# Building a minibinder around a phenylalanine

Let us begin with a phenylalanine. It sat on a helix of our target, a bacterial nucleotidyltransferase domain-containing protein, and offered an aromatic ring for a binder to gather around. Its partner here was a helical minibinder of 70 residues.

The target sequence: MKLSKNKGFLPMAPESVLKLAKKFLKRIEEEGIPVESAYLFGSWVNGRATEFSDIDLAIVSSAFEGTKFYDRRKLDKAVIATDTAIEPHPYRPQDFTAKNLFVKEIIEKGVRIL

The starting binder: ESPELRMFRKLVRDLPESGILKDKGIGAVIAAELRAAARALREALRADGKAGDPRALRAFEAYDRLMRQL

Folding the sequences together gives this model.
């Protein structure tokens, strides 16, 4: 497990979810998308997850163009190859700032996994 | 549910919220890709005897509404 020591303030995501997220990140790096940082957020980190919950994963990379629909489609092969429960949320580094309230919540309440 | 159906459901969900279909160049490309995916998925579900799956029916109803608005 390669999680930050600071995760002690948030509920731990199940090990299986963390493994899938890390497998996904490795796969997209192998496809040529460098990952600068990644955060698990949503139901798996706020204690509301069920077995049917999506795995919400914020991914920061300079390889993204900033059109969220297209950037998500770049990740579809890796989602299929890993687990279709993964819901990637791509961000360019300049877009991943606390000035965006949604991003602020990811940074403050999410689990950094890369 | 098959990975293909789940991914199709995600596509149909994401397109209206994105606004991308209103982009003249990109929207036309995406609509064409979605039509091809819908055709392939219908054929696969029929071949597997799953054309009546309620999730598939709802997804194709949403897809049809989306395409009629283009």

All the structures and binding effects that follow came from computer prediction, not from experiment.

At the start, that ring, the target's Phe69, lay against the binder's Leu11, Asp14, Leu15, Ile20 and Ile30. The binder's first helix also formed salt bridges with the target's Asp54, Arg72, Arg73 and Glu87, and reached a nonpolar patch at Val79 and Ile80. Each step altered the best design so far, which I will call the reference, and was compared with it.

## Step 1: M7F, K10S and L15F

In the binder's first helix, Met7 rested against the target's Asp76, Val79, Ile80 and Thr84, and Leu15 against Phe69. Lys10 hydrogen-bonded to the target backbone at Thr84 and Ile86 and paired with Glu87.

The variant scored below the reference, and the calculation could not place it reliably. Serine lacks lysine's reach and charge, and the new rings may have crowded the interface, but the three effects could not be separated.

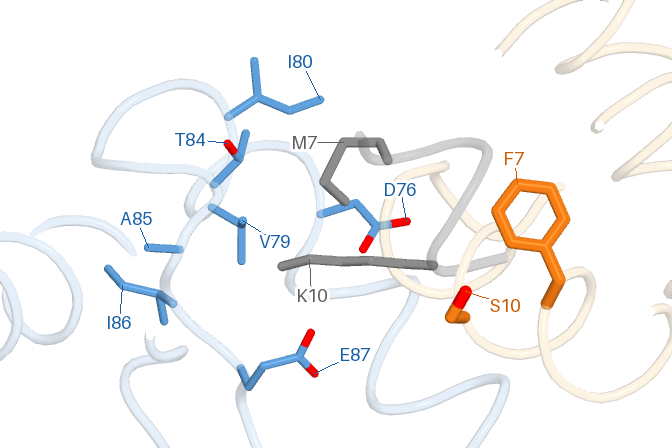
M7F and K10S overlaid on the earlier pose near target Val79, Ile80, Thr84 and Glu87, with old side chains gray, new ones orange and target residues blue. Only one of the repeated predictions is pictured each time, with dashes for its possible hydrogen bonds; the text goes by what most predictions agree on, which may be fewer bonds.

## Step 2: R6N, D14A and L15W

On the same helix, Arg6 paired with the target's Asp54 and touched Thr84 and Ala85. Asp14 bridged to the target's Arg72 and Arg73 and, like Leu15, met Phe69.

This combination was a poorer predicted binder, with no dependable bound arrangement. Removing salt-bridge partners was a plausible cause, although no single change could be blamed.

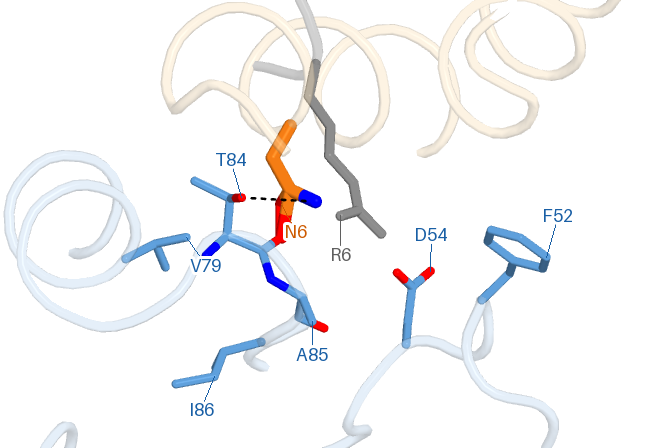
R6N beside target Asp54, Thr84 and Ala85.

## Step 3: I20M

Next came Ile20, which leaned on the target's Phe69 from a binder loop. Methionine there was disfavored by the calculation, and the binder's placement became uncertain. Both residues are hydrophobic, so the stiffer, branched shape of isoleucine probably mattered.

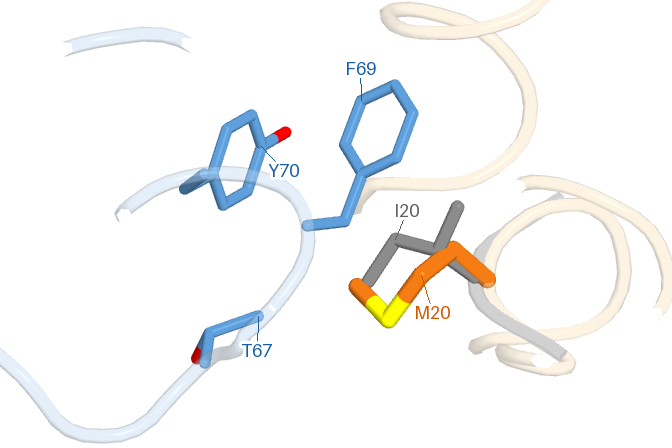
I20M near target Thr67, Phe69 and Tyr70.

## Step 4: P3N, L15W and V29I

In the first helix, Pro3 grazed the target's Thr84 and Leu15 contacted Phe69. Val29, in the second, had no lasting partner on the target.

The result scored about level with the reference, which stayed in place. Asn3 hydrogen-bonded to the target's Thr84, Trp15 only brushed Phe69, and Ile29 remained out of contact. A gain may have offset a loss, or none of the changes mattered much.

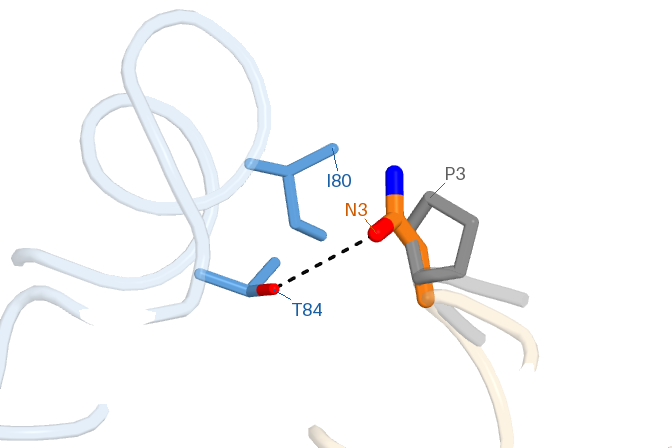
P3N with target Ile80 and Thr84.

## Step 5: L15T, P16A and I26M

Here Leu15, the binder's neighbor to target Phe69, changed along with Pro16, which made no regular target contact. So did the loop residue Ile26, which lay on the target's Tyr70.

This variant scored far above the reference and replaced it. Thr15 scarcely reached the target's Phe69 and Met26 kept the Tyr70 contact, while Asp14 now pressed against Arg73 and approached the like-charged Glu87. Those contacts hardly explained so large a gain. Removing a proline may have steadied the first helix, but that change was never tested alone.

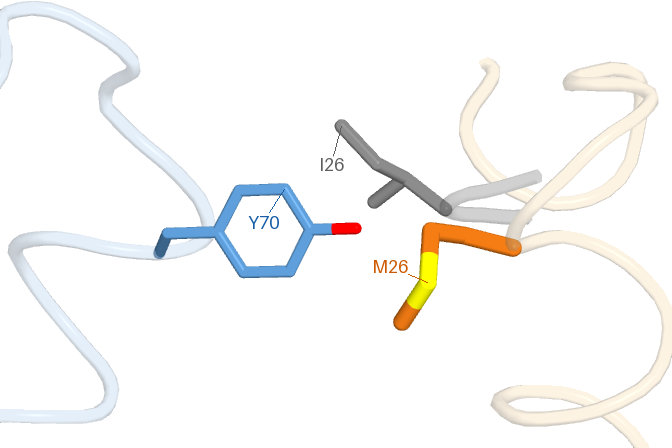
I26M next to target Tyr70.

## Step 6: I30Q

Ile30, in the binder's second helix, sat against the target's Phe69. Glutamine in its place was predicted to strengthen binding greatly, and this design became the reference.

Gln30 itself held no steady contact. Farther along the helix, however, Glu33 gained a hydrogen bond to the target's Tyr70 and Leu34 settled onto Phe69; in the first helix, Pro3 closed on target Thr84. Giving up one hydrophobic contact apparently allowed the binder to seat itself differently.

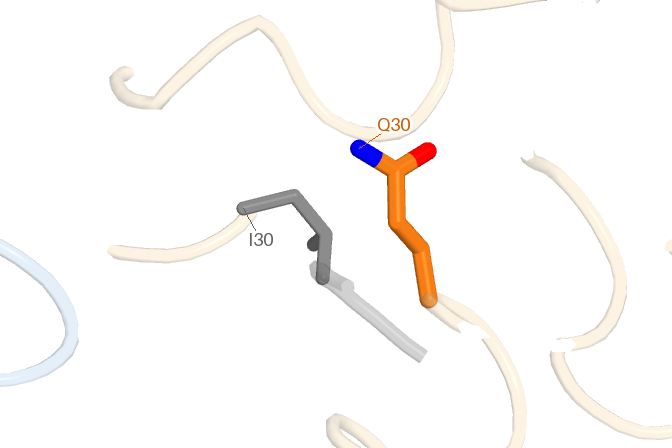
I30Q, with the old binder laid onto the new pose and no target residue near enough to draw.

## Step 7: M26K

By now the binder's loop residue Met26 had no consistent contact with the target. Lysine there was inferior by the score.

Lys26 did reach the target's Tyr70, as did Ile20, but Glu33 lost its hydrogen bond to that tyrosine. The loop's new contacts may have come at the expense of a better position for the second helix.

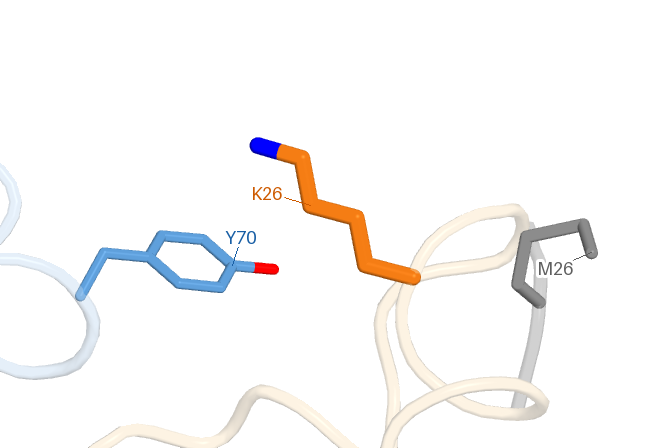
M26K and target Tyr70, with the old binder laid onto the new pose.

## Step 8: E33L

The binder's Glu33 both lay against the target's Tyr70 and hydrogen-bonded to it. With leucine, the design scored far below the reference.

Leu33 found no stable partner, and the binder's Ala37 and Lys50 let go of the target's Phe69 and Ile80, respectively. A carboxylate can accept a hydrogen bond from a tyrosine hydroxyl, whereas a leucine side chain cannot, and that bond likely helped align the wider interface.

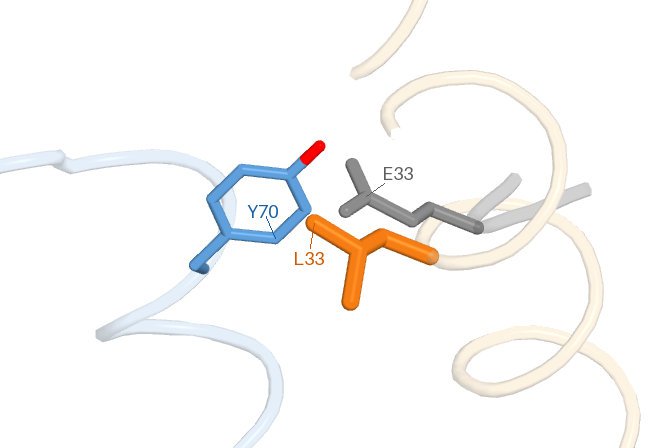
E33L beside target Tyr70.

## Step 9: L45W

Later in the second helix, Leu45 touched the target's Ile80. The calculation strongly disfavored tryptophan here.

Trp45 made no lasting contact, and the distant bond from Glu33 to target Tyr70 disappeared too. The indole was presumably too bulky for a spot that suited leucine.

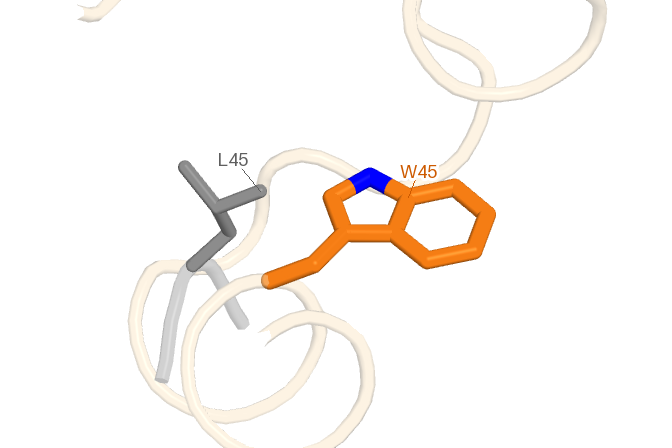
L45W, with the old binder laid onto the new pose and no target residue within drawing range.

## Step 10: P3Y, L41R and Y63R

These changes spanned all three binder helices. Pro3 had met the target's Thr84, Leu41 had rested on Asp76, and Tyr63 had just skimmed Phe69.

The variant was a far poorer predicted binder and had no trustworthy pose. Putting arginines in place of largely hydrophobic side chains might have disturbed the helical bundle, though there were no contacts from which to judge.

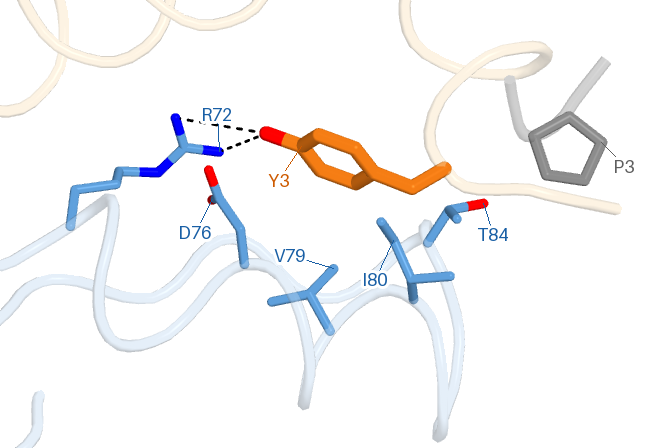
P3Y near target Asp76, Val79, Ile80 and Thr84.

## Step 11: A44K, D48E and A62P

In the second helix, Ala44 lightly touched the target's Lys77 and Ile80, and Asp48 lay against Ile80. Ala62, in the third, had no steady target contact.

Together the changes were predicted to weaken binding sharply, and no reliable complex emerged. Proline could have broken the third helix, or the new lysine could have been repelled by the target's Lys77.

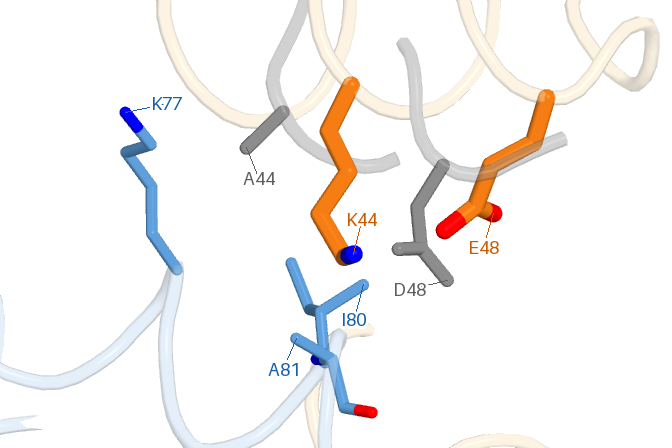
A44K and D48E overlaid on the earlier pose, with target Lys77, Ile80 and Ala81.

## Step 12: A37P

The small Ala37, midway along the binder's second helix, nestled against the target's Phe69 and Arg73. Proline was far inferior by the score.

Pro37 kept only the contact with target Arg73, while Glu33 lost its bond to Tyr70 and Leu41 left Asp76. Proline lacks the backbone hydrogen that a helix needs, so a distortion could account for losses on both sides of it.

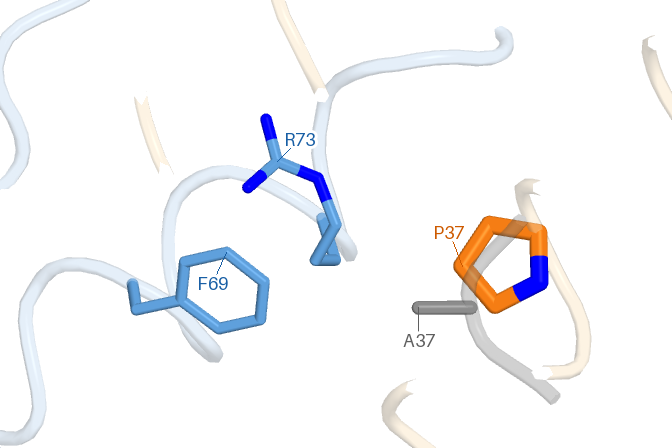
A37P with target Phe69 and Arg73.

## Step 13: D14Q

Back in the first helix, Asp14 touched the target's Phe69 and paired with Arg72 and Arg73, but also sat near the negative Glu87. Neutral glutamine scored far below the reference.

Gln14 hydrogen-bonded to the target's Arg73 and Glu87 and lay against Phe69 and Arg72, yet the salt bridges were gone. Attraction to the arginines seems to have been worth more than relief from the nearby like charge.

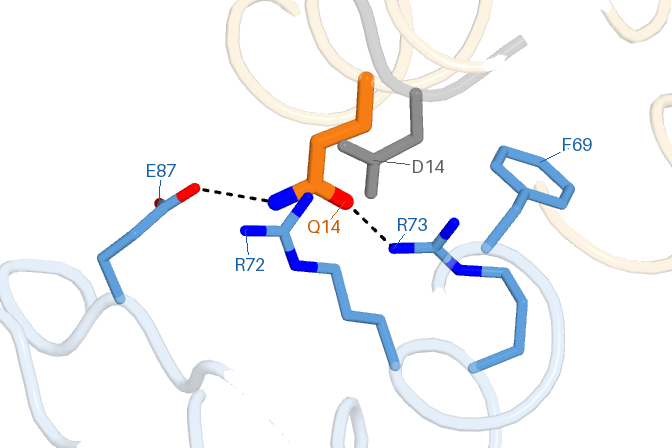
D14Q among target Phe69, Arg72, Arg73 and Glu87.

## Step 14: P3R, D48R and F60L

The binder's Pro3 and Asp48 contacted the target's Thr84 and Ile80, respectively, while Phe60 in the third helix had no regular target partner. This set was heavily disfavored by the calculation.

Arg3 still met target Thr84, but Arg48 left Ile80, Leu60 stayed out of contact, and Glu33 lost its bond to Tyr70. Added positive charge near an already basic helix, or altered packing within the binder, may have been responsible.

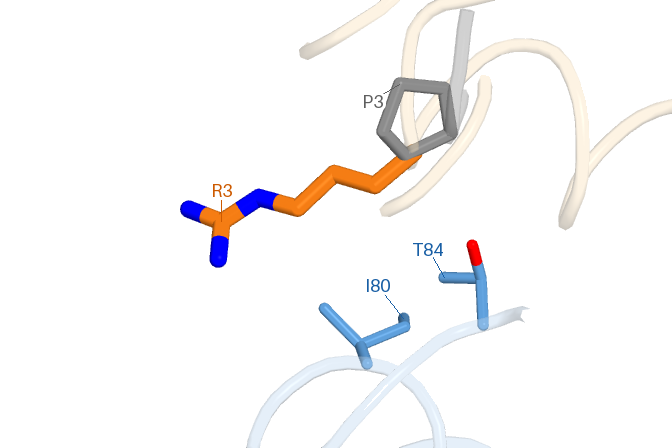
P3R near target Ile80 and Thr84.

## Step 15: A44K, L45Y and Y63L

Of these binder residues, Leu45 sat on the target's Ile80, whereas Ala44 only grazed Lys77 and Ile80, and Tyr63 brushed Phe69. The variant was a poorer predicted binder.

None of the new side chains engaged the target consistently, and Leu34 slipped off target Phe69. As with tryptophan, an aromatic ring at position 45 may have fitted badly, although here it was not the only change.

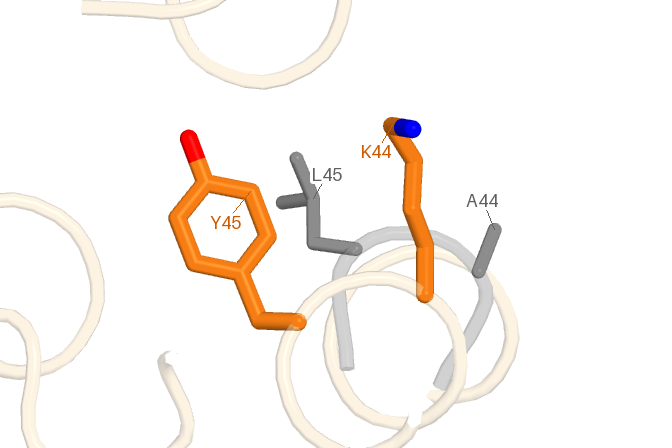
A44K and L45Y, with the old binder laid onto the new pose and no target residue close enough to show.

## Step 16: K10V, T15M and K50V

The binder's Lys10 hydrogen-bonded to the target backbone at Thr84 and Ile86 and paired with Glu87. Lys50, in a loop, bonded to the backbone of target Ile80, and Thr15 faintly touched Phe69.

The design was far inferior by the score. Met15 gained a firmer contact with target Phe69, but Val10 merely skimmed Arg72 and Arg73, and Val50 lost touch. Valine cannot replace a long side chain that donates hydrogen bonds, so the missing lysines were the likely, though unproven, cause.

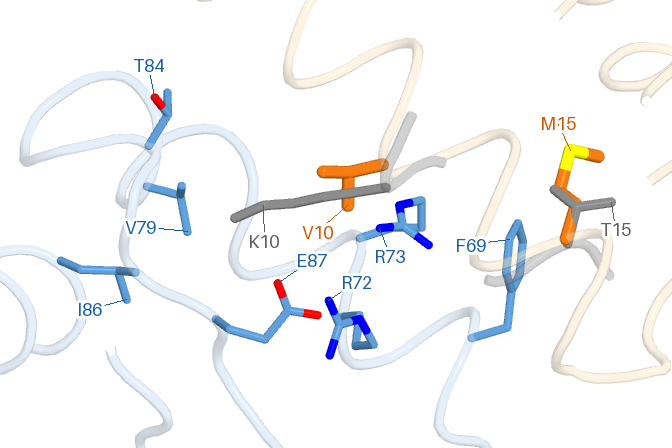
K10V and T15M with target Phe69, Arg72, Arg73, Thr84, Ile86 and Glu87.

## L15T, P16A, I26M and I30Q together

The best design was the one from step 6, which carried these four changes and was a far better predicted binder than the start. Its interface was modelled with confidence.

Its sequence: ESPELRMFRKLVRDTAESGILKDKGMGAVQAAELRAAARALREALRADGKAGDPRALRAFEAYDRLMRQL

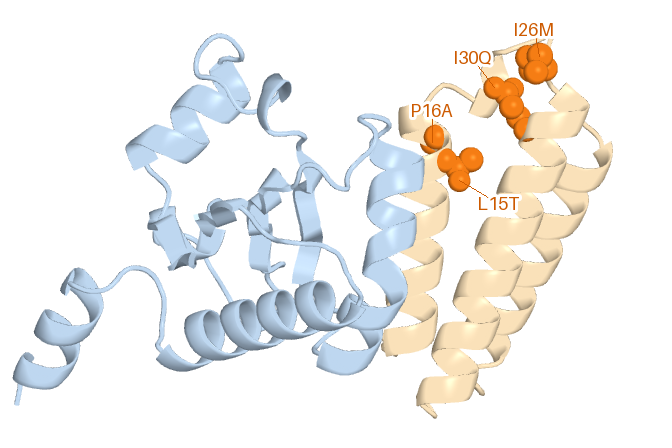
The whole complex, with the target pale blue, the binder pale orange and the side chains changed from the start as orange spheres.

So what did this target want? Around its Phe69, the predictions favored aliphatic side chains at the binder's Leu11, Ile20, Leu34 and Ala37. They also preferred glutamine to isoleucine at position 30, with Glu33 hydrogen-bonding to the target's Tyr70.

For the target's charged residues, the favored design offered opposite charges: Asp14 for Arg72 and Arg73, and Lys10 and Arg13 for Glu87. The binder's Met7, Leu41 and Leu45 gave nonpolar cover to the target's stretch from Asp76 to Ile80, while Lys10 and Lys50 reached its backbone, although among these only Leu45 was changed alone.

The predictions argued against neutralizing binder position 14, and against methionine at 20, lysine at 26, leucine at 33, proline at 37 or a bulky ring at 45. They also favored judging each change by the whole interface, because a side chain could gain a contact while the design as a whole scored lower.